Substitutions in a minibinder against a Rhodococcus DUF3558 protein

The target is a DUF3558 domain-containing protein from an unclassified Rhodococcus.

Target sequence: MSVTRWWAAGLVGVMVSVAGCGGATEGAPIAEPTTTSVVATPVADEPWDPCTIPDSAVEAAGLDVDSKSTNLFGDAPLSTDWKTCIWTDPDPGSWYFLGVFSGFHSLDDLRSNDRFGQFSKVDELGGYEFLRADRPAGRSCGVAFEVEKGLVYFVLDTRAASEPERDPCVEIENIARTTRASLPPVSN

Starting binder sequence: MKKYKLKYDAERKGDKRKVKVYLVDKDGNIVMLILEEEMPTTDPSGAFSIKSKAEEVAKEIEKEEEKQ

Predicted structure:
């Protein structure tokens, strides 16, 4: 096995010299970084924040007030479309997550989503109960409310390692009933 | 959990969020990847399934280690 080394015989070096005019050295002023605060941002019209539900209502609904979170995965926002607030029921024996989501959406947006189905009116609440087609039967339930500027919906999901202690739909209806006065005005 | 914490690494890719879940020891070292799943960004409740599964897997790992 031989390794061949190549030698290029010399080339006449052509120096391309660009004789720049000796620029006057402008004593460059120290340019302070320009902080460009370009625009006073108008106050954004934002969905209602479900984390504003009072702790007294949260506790009365049987949720763990200290479990409140907007983010399950560290610092990354959970959603860009929905204001989100999340609770669990208390330890020991916690068996579910409860999420409340608020956004500039319609009930028809939920109805058109393949993950949601079997919508039915809950007259006492003025909202619509639904099931999660992407969850095993009997482990999840949702309730949606059409509000002045969009939609508020609740989802109760049973934890993977738990069995429901009660019917998820009965539980979420109780939670929604107990927090109902804290929601934006419902449009039905 | 007695021995481990969970660390989540979530990355948005279009209309989905890819989530990796790591077991981390008390010194902050990554011990292992225990779950990798995707969720739609248009359904924030998808996070419940990922977190619940991760907690279950972590508990099983600790339980198995206590048997050793």

Every structure and binding outcome here is a computed prediction, and nothing has been measured.

Problem 1. Compared with the starting binder, our first parent sequence, does Y8F/T41A improve predicted binding?

Solution. No, predicted binding is on a par. Binder position 8, in the first strand, rests against target F73 with or without its hydroxyl. In the binder's loop, T41 grazes target S79, while A41 grazes target S79 and T80. Neither substitution is kept.

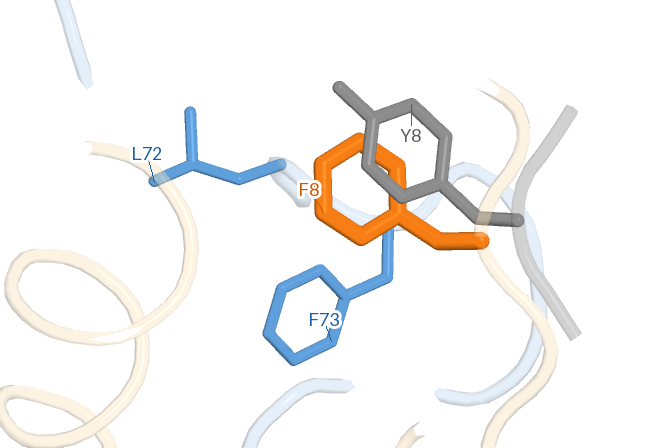
Binder Y8F beside target L72 and F73, with the old side chain gray, the new one orange and target residues blue. Dashes in these pictures mark polar contacts in a single prediction; some don't hold up in repeat predictions, and the text doesn't count them.

Problem 2. Is binding predicted to be tighter or looser after D43E/F48Y?

Solution. Looser. In the parent sequence, loop residue D43 forms a salt bridge with target R115, and helix residue F48 sits in a largely hydrophobic pocket that includes target L72, I86, F97 and F101. The candidate cannot be placed reliably on the target, so either the longer acid or the added hydroxyl could be responsible.

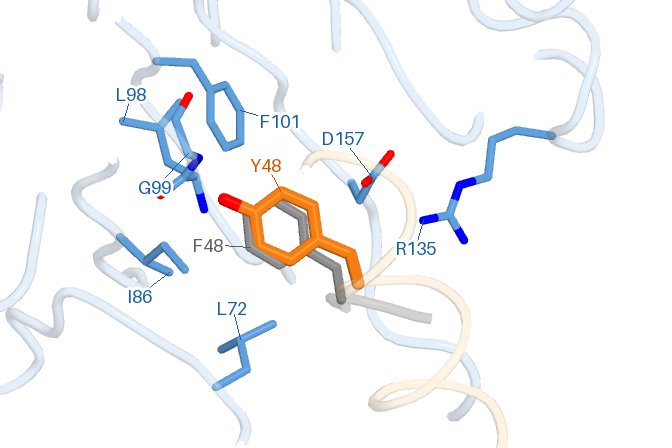
Binder F48Y among target L72, I86, F101 and D157.

Problem 3. Claim: P44W/S45E gives a better predicted binder than the parent sequence. Agree or disagree?

Solution. Disagree; it is predicted to bind far worse. At the start of the binder's helix, P44 nestles against target S79, W82 and F101, and S45 meets target F101 and V155. No dependable complex emerges for the candidate. Both replacements are larger, so crowding is plausible, but their effects cannot be separated.

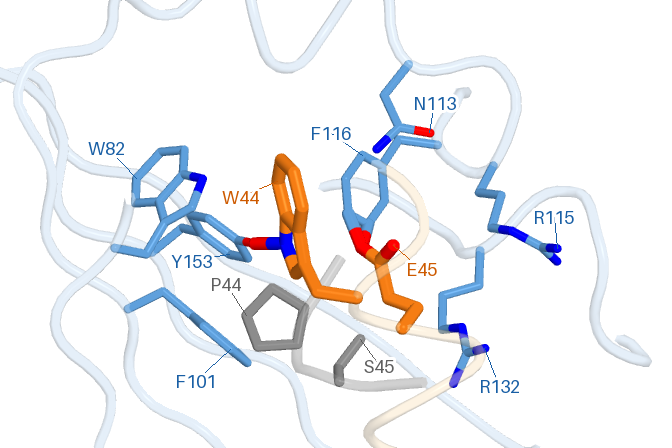
Binder P44W/S45E near target W82, F101, R115 and R132.

Problem 4. Does S49A improve predicted binding over the parent sequence?

Solution. No, the prediction is about the same. Neither serine nor alanine at this binder helix position makes a lasting contact with the target, which probably explains the indifference. S49 stays.

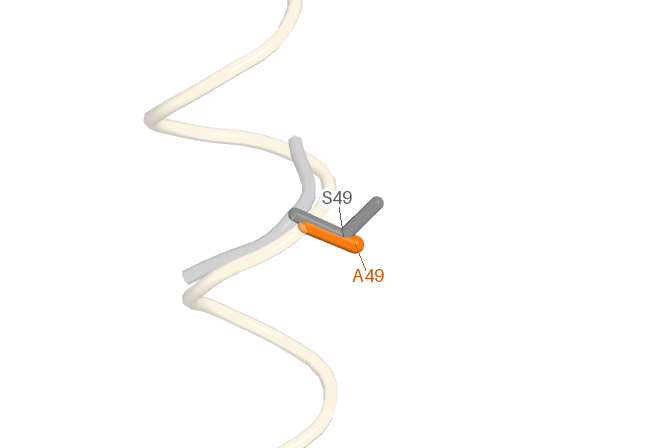
Binder S49A, with no target residue close enough to draw.

Problem 5. Tighter or looser modelled binding after V19F/K51G?

Solution. Looser. Binder V19, in the second strand, leans on target F73, whereas F19 only brushes target P77 and L78. Binder helix residue K51 lies against target L72 and F97, while G51 scarcely reaches target L72 and F73. Despite some gains elsewhere, binder A47 and I50 also lose target F73. The hydrophobic cluster around that ring seems disrupted, perhaps by the bulkier strand residue, perhaps by glycine, which lacks a side chain and tends to destabilize helices.

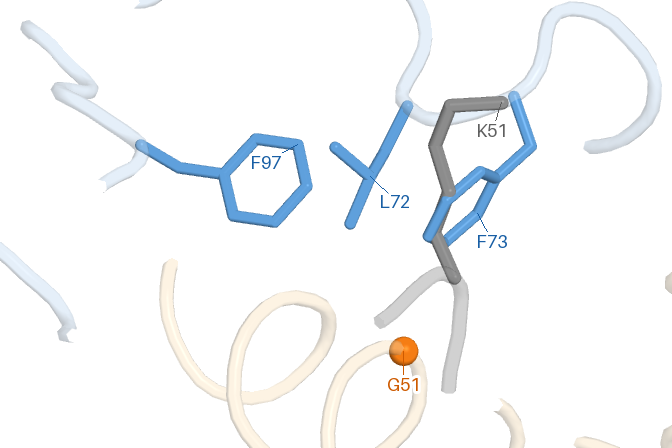
Binder K51G beside target L72, F73 and F97.

Problem 6. Claim: Y8L/D43Q is expected to bind better than the parent sequence. Agree or disagree?

Solution. Disagree; it is expected to bind worse. The binder gives up both the aromatic ring that meets target F73 and the negative charge that pairs with target R115. Either loss could matter, but the candidate's placement is too uncertain to reveal new contacts.

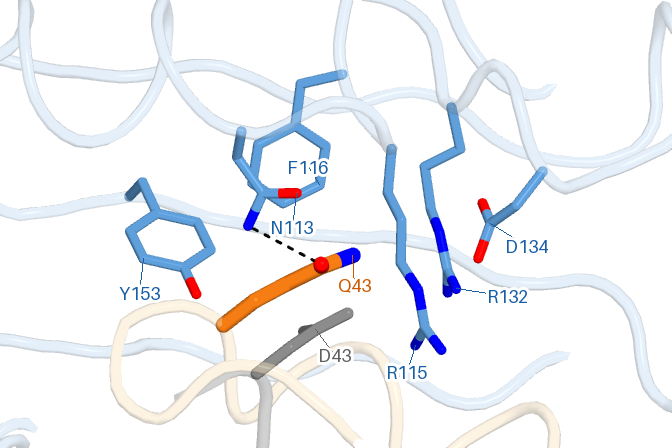
Binder D43Q near target N113, R115 and R132.

Problem 7. Relative to the parent sequence, does M39V/D43N improve predicted binding?

Solution. No, predicted binding declines. Binder M39, in the third strand, touches target F73, and valine has less reach. Asparagine resembles binder D43 in size but cannot form its salt bridge to target R115. With no trustworthy bound arrangement, these explanations are tentative. Every D43 replacement so far has fared worse, though always alongside another substitution.

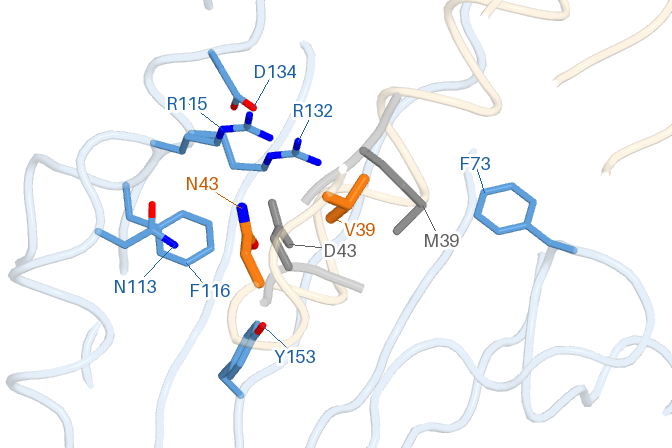
Binder M39V/D43N with target F73, N113 and R115.

Problem 8. Is binding computed to be tighter or looser after S45D/F48L?

Solution. Tighter. Binder D45 keeps serine's contacts with target F101 and V155, and adds contact with target F116, a hydrogen bond to target Y153 and salt bridges to target R115 and R132. A short acid appears well suited to these arginines. Binder L48 retains target I86, F97 and D157 and reaches V155, giving up the ring's contacts with target L72, L98, G99 and F101. Binder P40 also leaves target R115. This comparison cannot divide the credit, and both substitutions pass into the new parent sequence.

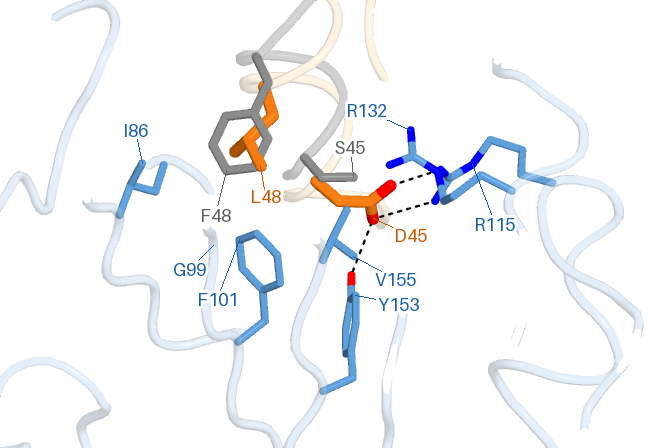
Binder S45D/F48L among target I86, F101, R115, R132 and Y153.

Problem 9. Claim: D45G/L48W improves on the new parent sequence in predicted binding. Agree or disagree?

Solution. Disagree; predicted binding is far worse. Glycine removes the binder carboxylate that engages target R115, R132 and Y153, while tryptophan adds bulk where leucine meets target I86 and F97. Lost charge pairing and crowding may both contribute, although the candidate yields no reliable complex to inspect.

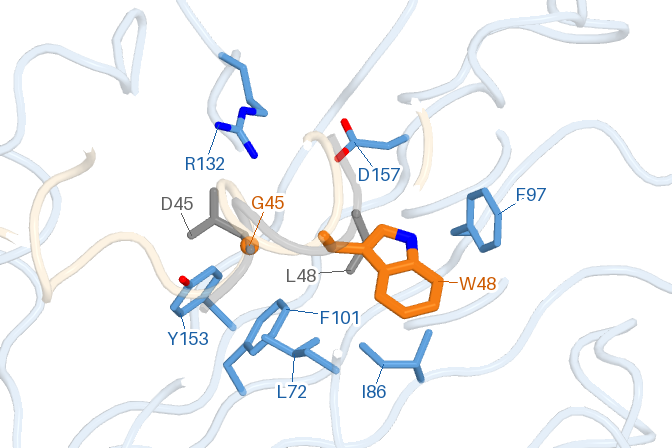
Binder D45G/L48W near target I86, F97, R132 and Y153.

Problem 10. Does T42S/L48W improve modelled binding over the parent sequence?

Solution. No, modelled binding declines. Binder W48 reaches target L98, G99 and F101 and hydrogen bonds to target D157. In the binder's loop, position 42 trades a backbone hydrogen bond to target W82 for bonds to target S79 and T80. Meanwhile, binder D43 loses its hydrogen bond to target N113 and its packing against target R115. The rearrangement may cost more than the new contacts supply.

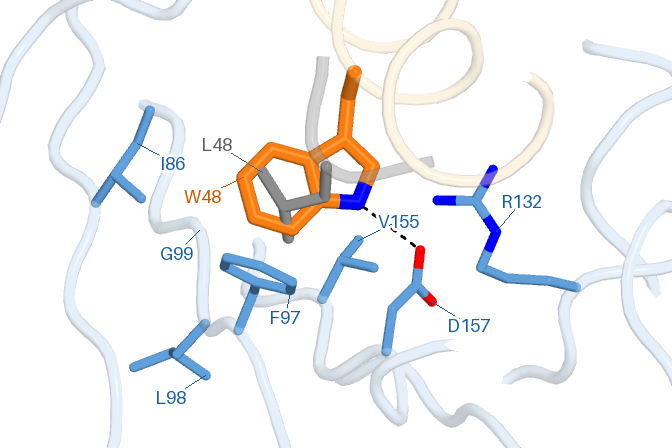
Binder L48W among target I86, F97, G99 and D157.

Problem 11. Tighter or looser predicted binding after L48W alone?

Solution. Looser. Tryptophan again touches more of the pocket than leucine and hydrogen bonds to target D157. The binder's loop again changes partners: T41 gains bonds to target T80, but T42 loses target W82 and D43 loses target N113. L48W therefore suffices for a decline, possibly because its large ring alters how the helix and adjoining loop sit.

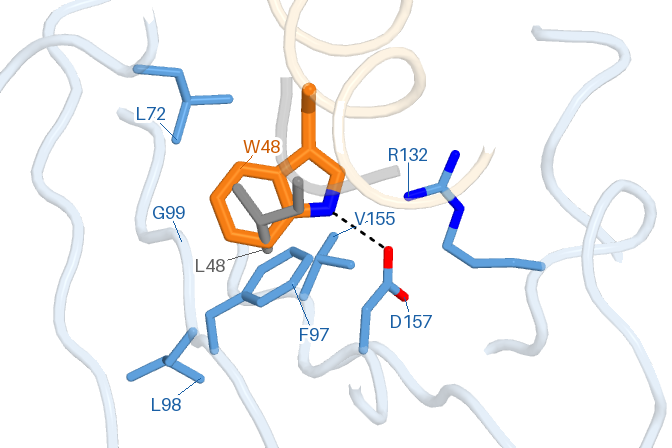
Binder L48W beside target L72, F97, V155 and D157.

Problem 12. Claim: Y8F alone is a better predicted binder than the parent sequence. Agree or disagree?

Solution. Disagree; it is predicted to bind worse. Both rings contact target F73, so the contacts do not explain the decline. The same substitution made little difference alongside T41A in the starting binder, which suggests that its effect depends on context.

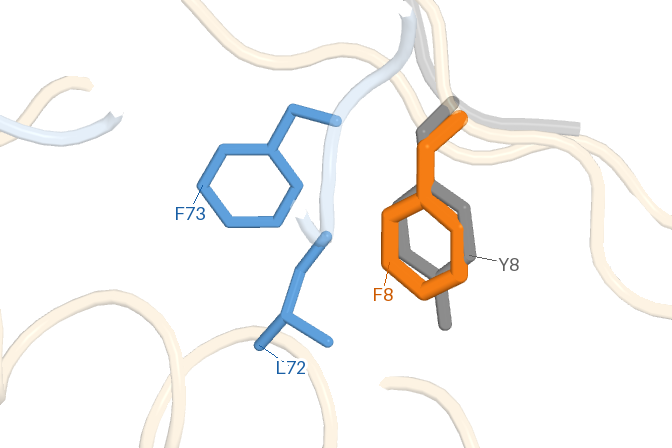
Binder Y8F next to target L72 and F73.

Problem 13. Compared with the parent sequence, does D45Y/S52P improve expected binding?

Solution. No, expected binding falls sharply. Binder Y45 makes broad contact and hydrogen bonds to target R132 and D157, but lacks aspartate's salt bridges. Binder P52 touches target F97 in place of serine's hydrogen bond to the backbone of target T158, and binder L48 loses target F97 and V155. The missing charge, the added bulk and a proline within the helix are all plausible causes.

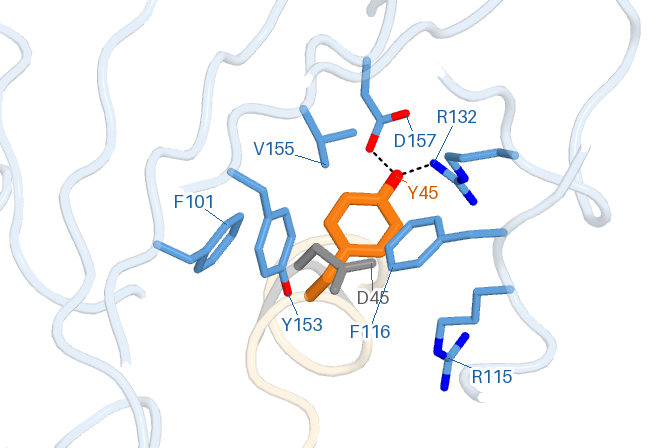
Binder D45Y among target F101, R115, R132 and D157.

Problem 14. Is binding predicted to be tighter or looser after I50M/S52Q?

Solution. Much looser. On the binder's helix, I50 rests on target F73 and S52 bonds to the target backbone at T158. Longer, more flexible side chains may fit these spots poorly, but the candidate has no convincing position on the target, and neither substitution is isolated.

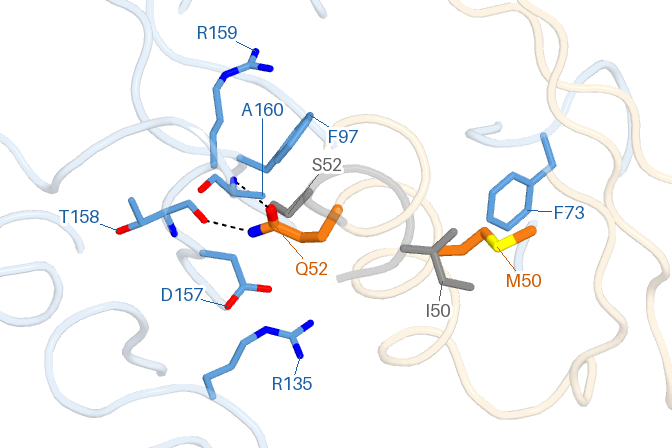
Binder I50M/S52Q near target F73, F97, T158 and A160.

Problem 15. Claim: R17A is computed to bind better than the parent sequence. Agree or disagree?

Solution. Disagree; computed binding is about equal. Binder R17, in the second strand, hydrogen bonds to the backbone of target P77 and touches target L78. Alanine keeps only the latter contact, and neighboring packing shifts. The hydrogen bond seems dispensable here, but with no gain, R17 stays.

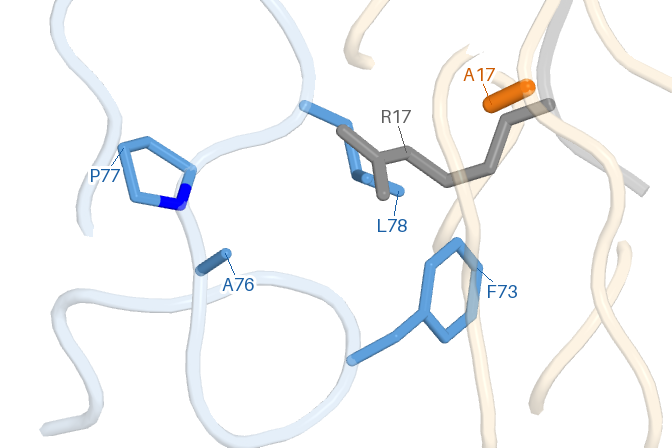
Binder R17A beside target F73, A76, P77 and L78.

Problem 16. Does R12D/P44N improve predicted binding over the parent sequence?

Solution. No, predicted binding drops steeply. Binder R12, in the first strand, contacts target T80, while binder P44 fits against target S79, W82 and F101. Proline suits the start of a helix and offers those aromatic rings a nonpolar surface, which asparagine may not replace. The charge reversal at binder position 12 could also matter, and the candidate's own contacts cannot be assigned reliably.

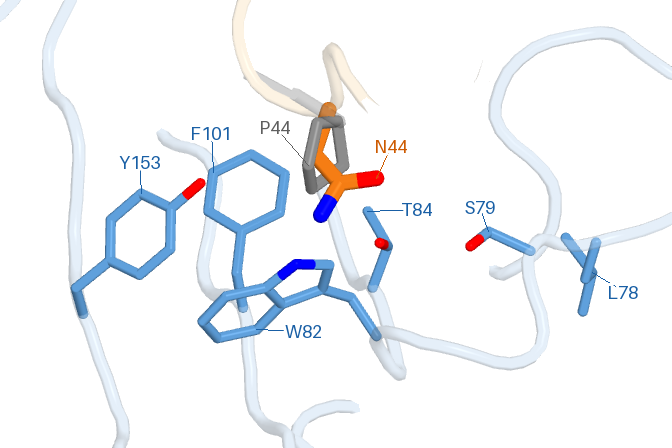
Binder P44N near target S79, W82 and F101.

Problem 17. Tighter or looser modelled binding after L48F?

Solution. Looser. Restoring the original phenylalanine, with binder D45 retained, adds contacts with target L72, L98, G99 and F101. However, binder D43 loses its hydrogen bond to target N113, as it does with tryptophan, and binder E56 loses target A160. Leucine thus has its own predicted advantage, perhaps because a smaller side chain lets the surrounding interface settle.

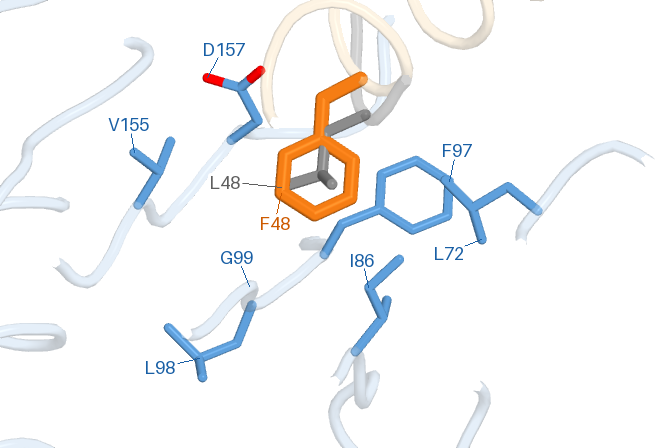
Binder L48F among target L72, I86, F97 and V155.

Problem 18. Claim: K51V gives a better predicted binder than the parent sequence. Agree or disagree?

Solution. Agree, it is predicted to bind far better. Binder V51 keeps lysine's contacts with target L72 and F97 and adds target F73. A compact, uncharged side chain plausibly suits this hydrophobic patch better than lysine, while supplying packing that glycine cannot. Elsewhere, the backbone of binder D45 gains a hydrogen bond to target R132, binder S49 bonds to target D134, and binder E56 forms a salt bridge with target R135. K51V is carried forward.

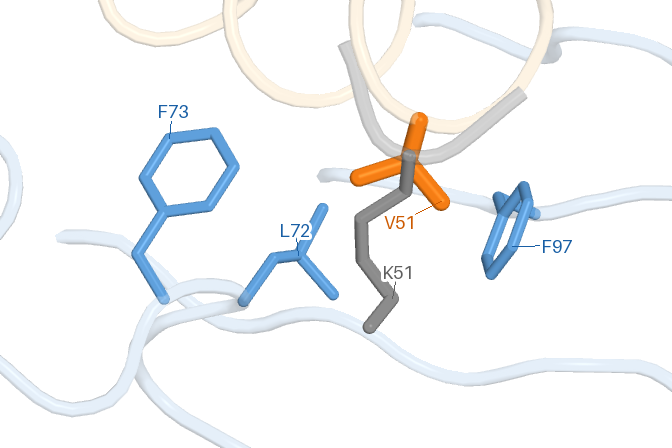
Binder K51V beside target L72, F73 and F97.

The best design overall carries S45D/F48L/K51V and is predicted to bind far better than the starting binder, with a confidently modelled interface.

Final sequence: MKKYKLKYDAERKGDKRKVKVYLVDKDGNIVMLILEEEMPTTDPDGALSIVSKAEEVAKEIEKEEEKQ

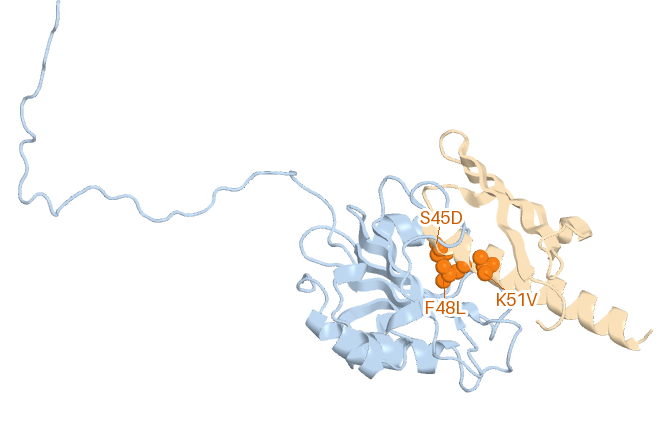
The final complex, with the target pale blue, the binder pale orange and the S45D/F48L/K51V side chains as orange spheres.

The predictions favor a binder helix that presents compact aliphatic side chains to this target: leucine at 48 against target I86, F97 and V155, and valine at 51 against target L72, F73 and F97. Single substitutions support both choices. Binder Y8, V19, A47 and I50 add further packing around target F73.

They also favor short acids at binder positions 43 and 45, the first paired with target R115 and the second with target R115 and R132. Between them, binder P44 meets target W82 and F101, and farther along, the small binder S52 bonds to the target backbone. These preferences are less certain because they rest on paired substitutions. Binder E55 and E56 form further salt bridges with target arginines, though neither position is varied.

The predictions argue against aromatic residues at binder position 48, even when they add contacts, and against removing the hydroxyl of binder Y8 once D45 and L48 are present. More tentatively, they discourage replacing binder P44, changing the acids at 43 and 45, or introducing glycine or proline within the helix.